The target is a bacterial type II toxin-antitoxin system toxin of the RelE/ParE family.

Target sequence: MPDQRKRLPAVFFRAATGREPVREWLRELEKEDRRVIGVDIKTVEFGWPVGMPVCKSVGKGIWEVRSNLARNRIARVLFCIYDGYMVLLHGLIKKSGKLPKVDLDLARERKSQVEEG

Starting nanobody, numbered sequentially along the chain: QVQLVETGGGLVQPGGSLRLSCTASGFTFEDYQMNWVRQAPGKGLEWLSGIRPKGGETYYVDSVKGRFTISRDNAKNTLYLQMNSLQPDDTAVYFCARLGDWDDNTGTVHIYWGQGTQVTVSS

Computed backbone of the complex, before any changes:
Amino acid sequence: MPDQRKRLPAVFFRAATGREPVREWLRELEKEDRRVIGVDIKTVEFGWPVGMPVCKSVGKGIWEVRSNLARNRIARVLFCIYDGYMVLLHGLIKKSGKLPKVDLDLARERKSQVEEG
Amino acid sequence: QVQLVETGGGLVQPGGSLRLSCTASGFTFEDYQMNWVRQAPGKGLEWLSGIRPKGGETYYVDSVKGRFTISRDNAKNTLYLQMNSLQPDDTAVYFCARLGDWDDNTGTVHIYWGQGTQVTVSS
């Protein structure tokens, strides 16, 4: 058996309420979409640092895992790195286009919460 | 039963080439992303390269980009890694890995591993 130590283990952001928004978001996706996104997150966990097409910086310590889904949709999972973990902050699916400001702002707010403790 | 069997490892001089093969059985090979991973002595796993289902996009870490080429032959259920310009730092056990089964308990995909094939680059 190979040693399964990850370069950047993923954890879900947990809000003060105990909710884990990305975990809940993944559970509600179509099964095939969830599988593709899961594969790409796993690629980053084991292959960090890894760049395009799988992963890119979106500024201010936030990164994006990018997954091409069926019907020309793109999943984006925003994360930060804290204490050696890939903390999954926010997920969205769009057909194309730039990362919306509202989604980036939400990820930034959650990153601040991760860093405060 | 999922089985992955790696072959093609061996001893090679610096600057040499090797081609690894991974023969898959027990699943519909073309439907799954396949990957090459290595583990050098005393080191953790290093994820090297992946290829999407049906021979789509390929991915490489920077340390092997330009030297290694991943490919698949879906008709033969075989994954390949062409390794050129090998260096002593490439010495490792190389594993074939299948990603894709979602595990509701962990919230992530499951991974099936082969038994590995040794590559040694030495004068």

All structures and binding effects described here are computational predictions, not experimental measurements.

## Step 1: CDR1 and CDR3

Per the model, Y32Q, T108H and I111Q together probably lower affinity for the target. In the starting binder, Y32 grazes target R35, T108 hydrogen-bonds to target K42, and I111 rests against target K42 and F46. The mutant cannot be placed reliably, so its contacts are unknown, though a polar glutamine may be a poor substitute beside an aromatic ring. The starting design stays.

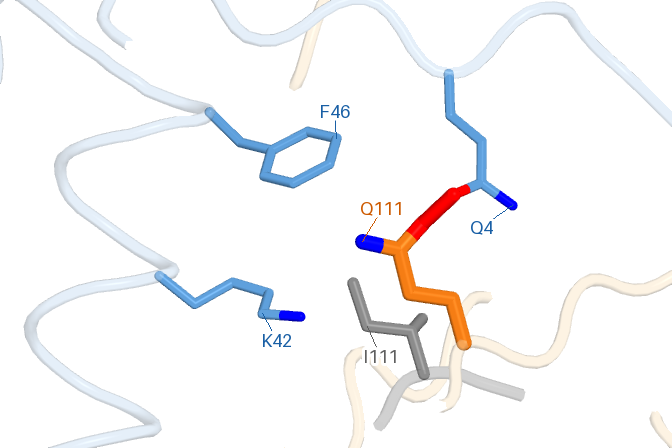
I111Q is shown near target Q4, K42 and F46, with the old side chain gray, the new one orange and target residues blue. These views use one predicted model apiece and draw its polar contacts as dashes; the discussion ignores those that don't recur across predictions.

## Step 2: CDR1 and CDR2

Once D31E and E57R are made, the binder is predicted to grip the target more loosely than the starting design does. The original contacts are faint: D31 with target R35, and E57 with target P53 and N68. No dependable complex emerges to explain the decline, and both mutations are dropped.

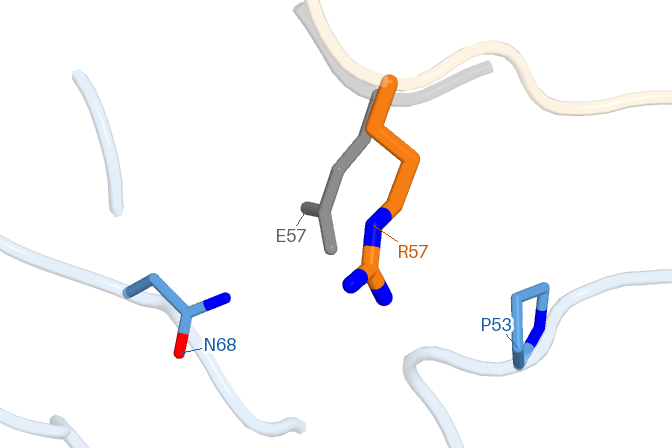
E57R is shown beside target P53 and N68.

## Step 3: CDR2 and CDR3

With R52N, L99F and V109Q, the binder is expected to bind less tightly. Beforehand, R52 forms a salt bridge with target D40, L99 touches target V39, and V109 lies against target G38, V39 and K42. Neutral asparagine cannot preserve the salt bridge, but the mutant's placement is uncertain and no single mutation can be blamed. None is kept.

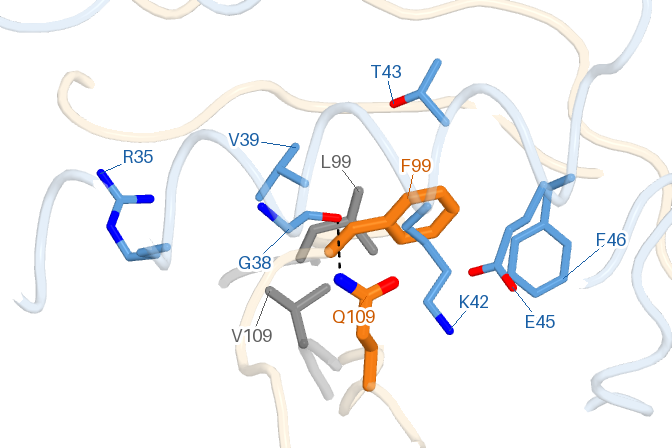
V109Q and L99F are shown along the target helix bearing G38, V39, K42 and T43.

## Step 4: Positions 52, 107 and 110

Per the model, R52K, G107F and H110T probably boost affinity greatly. K52 preserves the salt bridge to target D40, and binder position 110 has no lasting contact before or after. G107 only brushes target F12, whereas the new phenylalanine settles against target F12, L26, R23 and R27.

An aromatic ring suits both hydrophobic residues and the long side chains of arginine, so covering this patch plausibly contributes, although the mutations are not separated. The binder's G100 backbone also gains a hydrogen bond to target R35. This becomes the best design so far.

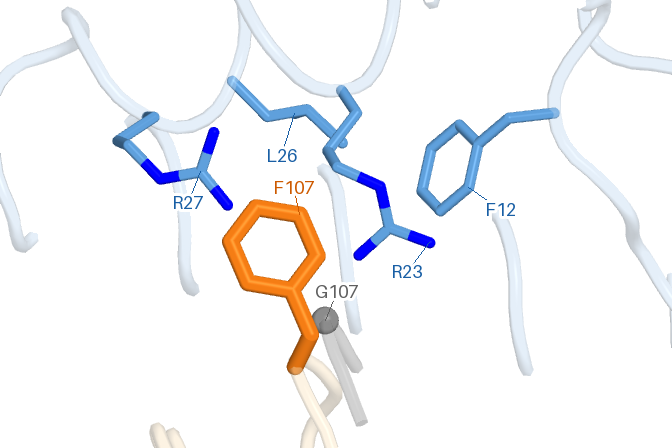
G107F is shown with target F12, R23, L26 and R27.

## Step 5: Positions 52, 99 and 107

Once K52R, L99I and F107G are made, the predicted grip is far looser than that of the best design so far. R52 still pairs with target D40, but I99 keeps only target V39, losing K42. Glycine at 107 reduces broad packing to glancing contact with target F12 and R23. The lost packing is a likely cause, and the set is rejected.

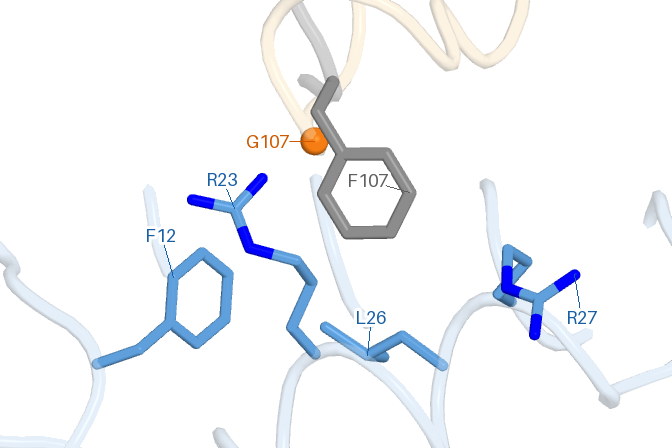
F107G is shown with target F12, R23, L26 and R27.

## Step 6: Positions 30, 102 and 107

With E30D, W102Y and F107N, the binder is expected to bind much less tightly. Binder position 30 makes no stable contact either way, and Y102 meets target R34 as tryptophan does. N107 retains target F12 but gives up R23, L26 and R27. Either CDR3 mutation could be costly, and all three are discarded.

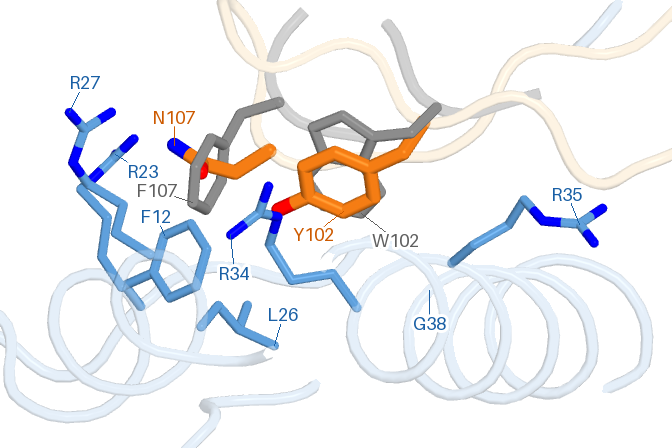
F107N and W102Y are shown near target F12, R23, L26, R27 and R34.

## Step 7: Positions 59, 99 and 111

Per the model, Y59S, L99W and I111F probably leave affinity about unchanged. W99 adds target T43 to the V39 and K42 contacts, F111 keeps target K42 and F46, and position 59 trades target V54 for P53. Elsewhere, binder E46 gains a salt bridge to target R7, while binder E57 loses a hydrogen bond to target N68. Gains and losses may cancel. The step 4 design stays.

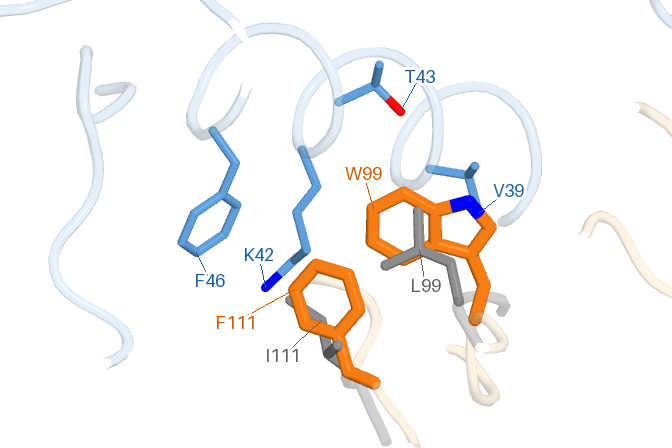
L99W and I111F are shown with target V39, K42, T43 and F46.

## Step 8: Position 99

Once L99F is made, the binder is predicted to grip more tightly than the best design so far. Phenylalanine keeps leucine's contacts with target V39 and K42 and extends to T43. Binder W47 also reaches target T43, and binder W102 reaches target R35, although some other CDR3 contacts lapse.

This mutation stands alone, so it earns the credit: the broad ring probably covers the helix face more fully. The result also suggests that its companions caused the trouble in step 3. F99 is carried forward.

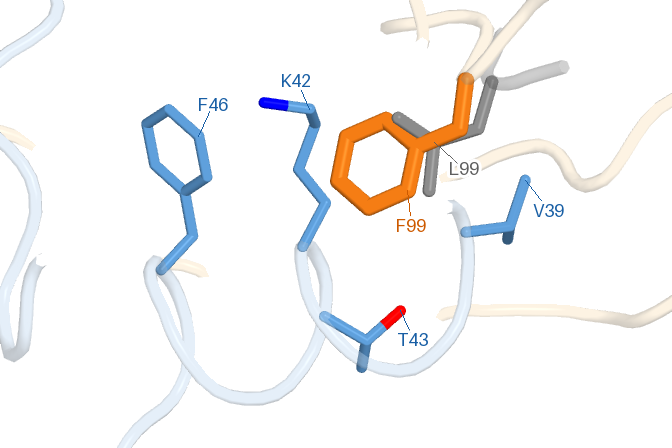
L99F is shown with target V39, K42, T43 and F46.

## Step 9: Position 109

With V109L, the binder is expected to bind far less tightly. Leucine still meets target G38, V39 and K42, but both it and binder W102 lose target R35. Because glycine has no side chain, target G38 allows a close approach. Compact valine may fit there, while the longer leucine displaces the loop. V109 is retained.

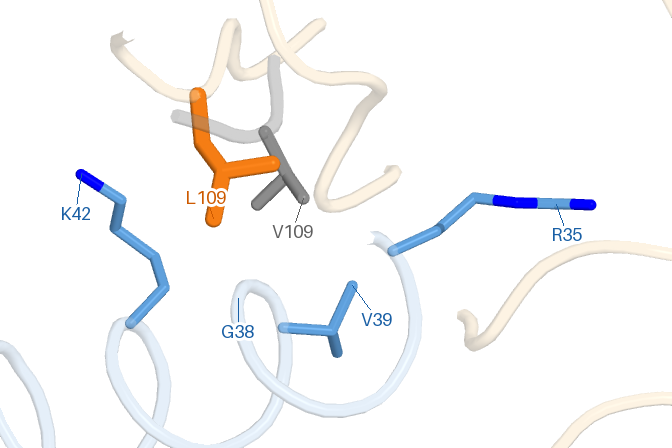
V109L is shown with target R35, G38, V39 and K42.

## Step 10: Positions 58 and 107

Per the model, T58I and F107N probably make little difference to affinity. Binder position 58 loses a marginal contact with target P53. N107 lies against target F12 and R23 and hydrogen-bonds to R27, which may compensate for the missing ring. Position 107 therefore need not be aromatic in this background, and F107N alone may not explain step 6. The step 8 design stays.

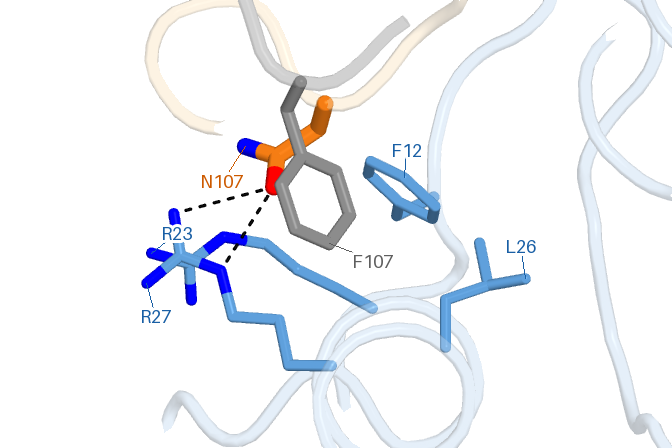
F107N is shown with target F12, R23, L26 and R27.

## Step 11: Positions 33, 99 and 101

Once Q33Y, F99Y and D101T are made, the modelled grip is much looser. Y33 keeps target V39 but loses glutamine's hydrogen bond to target T43, which now bonds to binder Y99. Position 101 still only skims target R35. The binder also loses the K52 salt bridge to target D40 and the D31 backbone bond to target R35. The added bulk may disturb this polar network, and the mutations are dropped.

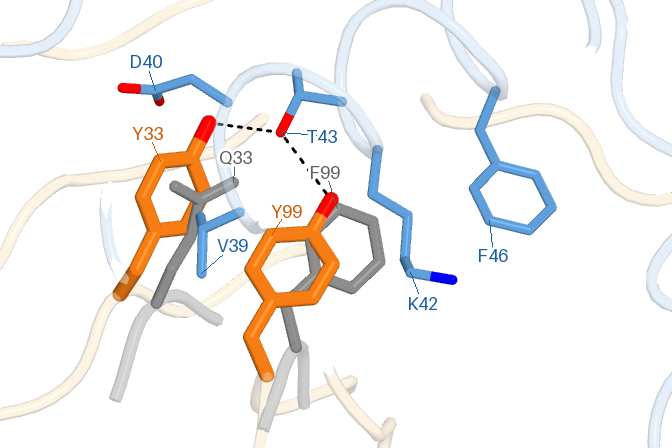
F99Y and Q33Y are shown with target V39, D40, K42, T43 and F46.

## Step 12: Positions 100, 102 and 109

With G100Q, W102Y and V109T, much weaker binding is expected. Q100 gains a backbone hydrogen bond to target K42, while Y102 keeps target R34 but exchanges R35 for L26 and G38. T109 leaves the helix that valine covers and merely grazes target Q4. Threonine is about valine's size, so its polarity, or a loop rearranged by the other mutations, may be responsible. The set is rejected.

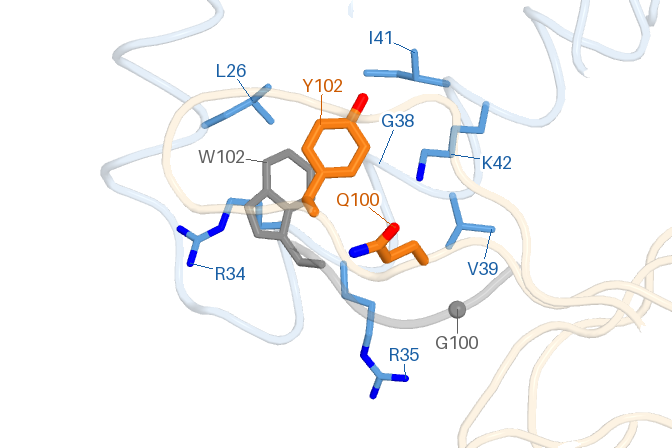
W102Y and G100Q are shown near target L26, R34, R35, G38 and K42.

## Step 13: Positions 52, 99 and 107

Per the model, K52R, F99I and F107D probably lower affinity sharply. D107 loses target L26 but forms salt bridges with target R23 and R27, and R52 keeps its bridge to target D40. Meanwhile, I99 touches only target V39, abandoning K42 and T43. The new charge pairs apparently fail to repay the lost packing, perhaps because exposed salt bridges compete with water. None of the mutations is kept.

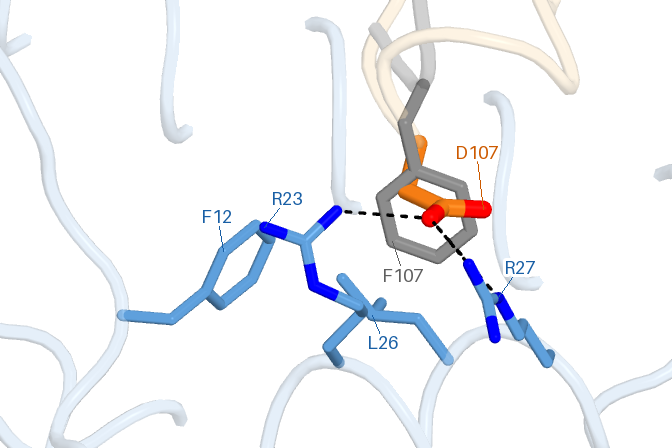
F107D is shown with target F12, R23, L26 and R27.

## Step 14: Positions 99 and 102

Once F99I and W102F are made, the binder is predicted to hold the target far more loosely. I99 loses target T43, and F102 contacts target L26 and G38 in place of R34 and R35. Binder F107 also slips off target R23 and R27, suggesting that the smaller side chains change how CDR3 sits. Both mutations are discarded.

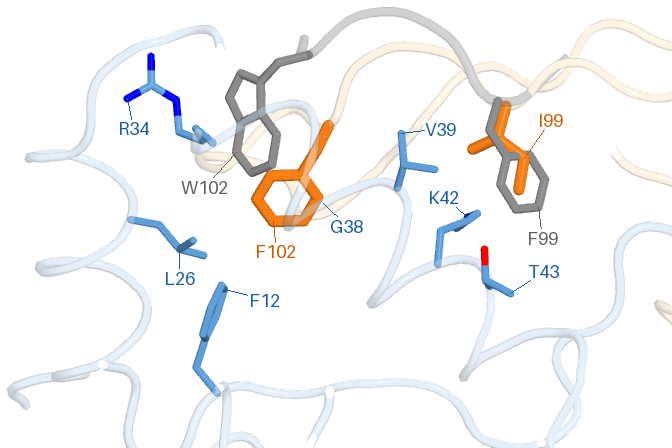
W102F and F99I are shown near target L26, R34, G38, V39, K42 and T43.

## Step 15: Positions 107 and 109

With F107L and V109Y, the binder is expected to bind less tightly. L107 keeps target R23 and R27, adding a backbone hydrogen bond to the former, but loses target F12 and L26. Y109 lies against target L26, R34 and G38 and bonds to the R34 backbone. The whole binder shifts, possibly to accommodate tyrosine, and its K52 parts from target D40. The step 8 design stays.

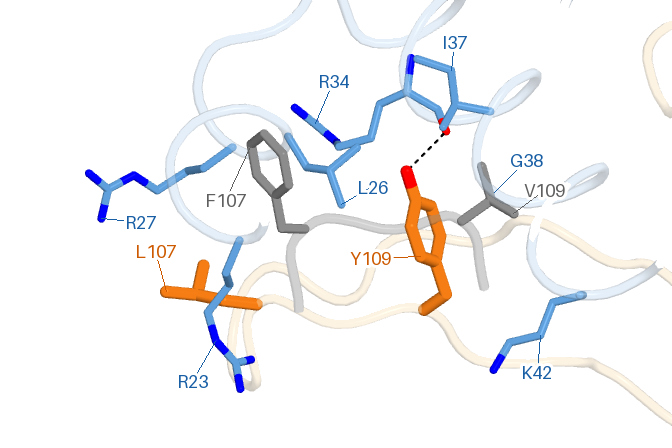
V109Y and F107L are shown near target R23, L26, R27, R34 and G38, with the old binder superimposed on the new pose.

## Step 16: Positions 59, 109 and 111

Per the model, Y59R, V109L and I111L probably reduce affinity greatly. R59 retains target P53 and V54, and L111 retains target K42 and F46. L109, however, loses target R35 and K42, and binder Q33 and F99 both lose target T43. V109L is the leading suspect, given its effect alone in step 9. The set is dropped.

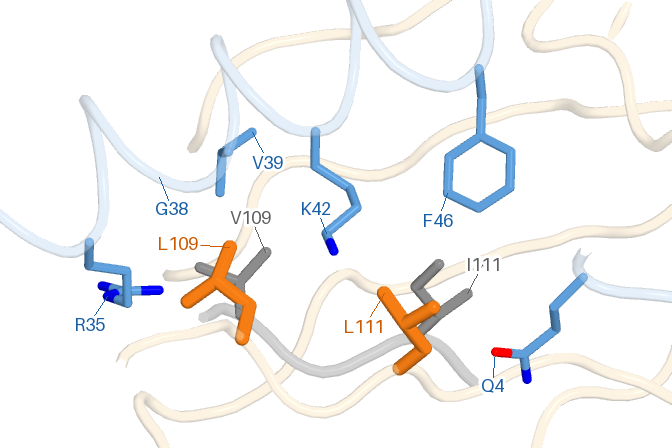
V109L and I111L are shown near target R35, G38, V39, K42 and F46.

## Step 17: Positions 30 and 108

Once E30S and T108D are made, the predicted grip is tighter than that of the best design so far. Binder position 30 still has no persistent contact. D108 turns threonine's hydrogen bond with target K42 into a salt bridge, although it also lies near the like-charged target E45. The attraction plausibly outweighs the repulsion, but an indirect contribution from E30S cannot be excluded. Both mutations are carried forward.

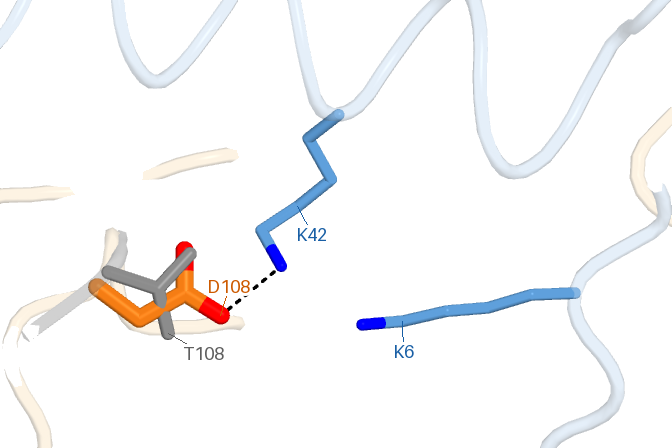
T108D is shown with target K6 and K42.

## Step 18: Positions 53, 55 and 99

With P53S, G55N and F99I, the binder is expected to bind much less tightly. Binder positions 53 and 55 have no steady partners before or after, though replacing proline and glycine could reshape CDR2. I99 keeps target V39 but loses K42, and binder Q33 loses target V39 and T43. Every variant containing I99 has fared poorly, which implicates it without isolating it. The step 17 design stays.

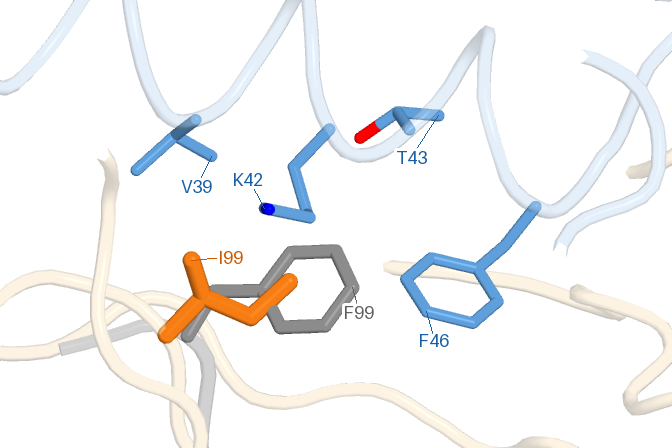
F99I is shown with target V39, K42, T43 and F46.

## Step 19: Positions 101, 102 and 109

Per the model, D101I, W102M and V109E probably cause a large drop in affinity. I101 gains packing against target R35, while M102 keeps target R34 but trades R35 for L26 and G38. E109 leaves target G38, V39 and K42 for a salt bridge with target K6. A charged group probably suits valine's close-packed site poorly. The mutations are rejected.

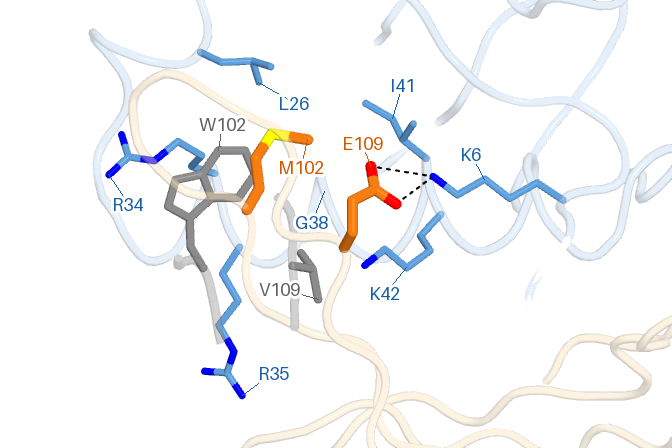
W102M and V109E are shown near target K6, L26, R34, R35, G38 and K42.

## What the predictions favor

The best design overall comes from step 17. It carries E30S, R52K, L99F, G107F, T108D and H110T, and is predicted to bind far more tightly than the starting nanobody, with a confidently modelled interface.

Final sequence: QVQLVETGGGLVQPGGSLRLSCTASGFTFSDYQMNWVRQAPGKGLEWLSGIKPKGGETYYVDSVKGRFTISRDNAKNTLYLQMNSLQPDDTAVYFCARFGDWDDNTFDVTIYWGQGTQVTVSS

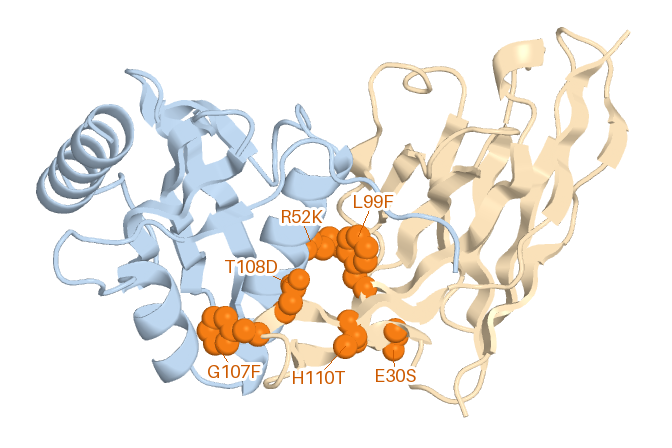
The final complex is shown with the target pale blue, the binder pale orange and the side chains that differ from the start as orange spheres.

The predictions favor a binder whose CDR3 closely covers the target helix running from R34 to G47. The firmest evidence comes from single mutations: phenylalanine outperforms leucine at binder position 99, over target V39 and K42, and valine outperforms leucine at 109, beside target G38. Tryptophan is preferred at 102, against target R34 and R35, although its replacements always come with other mutations. Position 111 appears to suit a hydrophobic side chain against target K42 and F46.

At binder position 107, the predictions favor a side chain that engages the target patch of F12, R23, L26 and R27. Phenylalanine does so, and a hydrogen-bonding asparagine can do about as well. Complementary charges accompany this packing, with binder D108 facing target K42 and binder K52 facing target D40. Binder Q33 hydrogen-bonds to target T43, and framework residues L45, W47, F95 and W113 together cover the target's N-terminal segment and the end of the helix.

The choices to avoid are larger or polar residues at binder position 109 and, less certainly, isoleucine at 99, smaller residues at 102 and glycine at 107. New salt bridges and hydrogen bonds appear to improve predicted binding only when the central packing on the helix is preserved.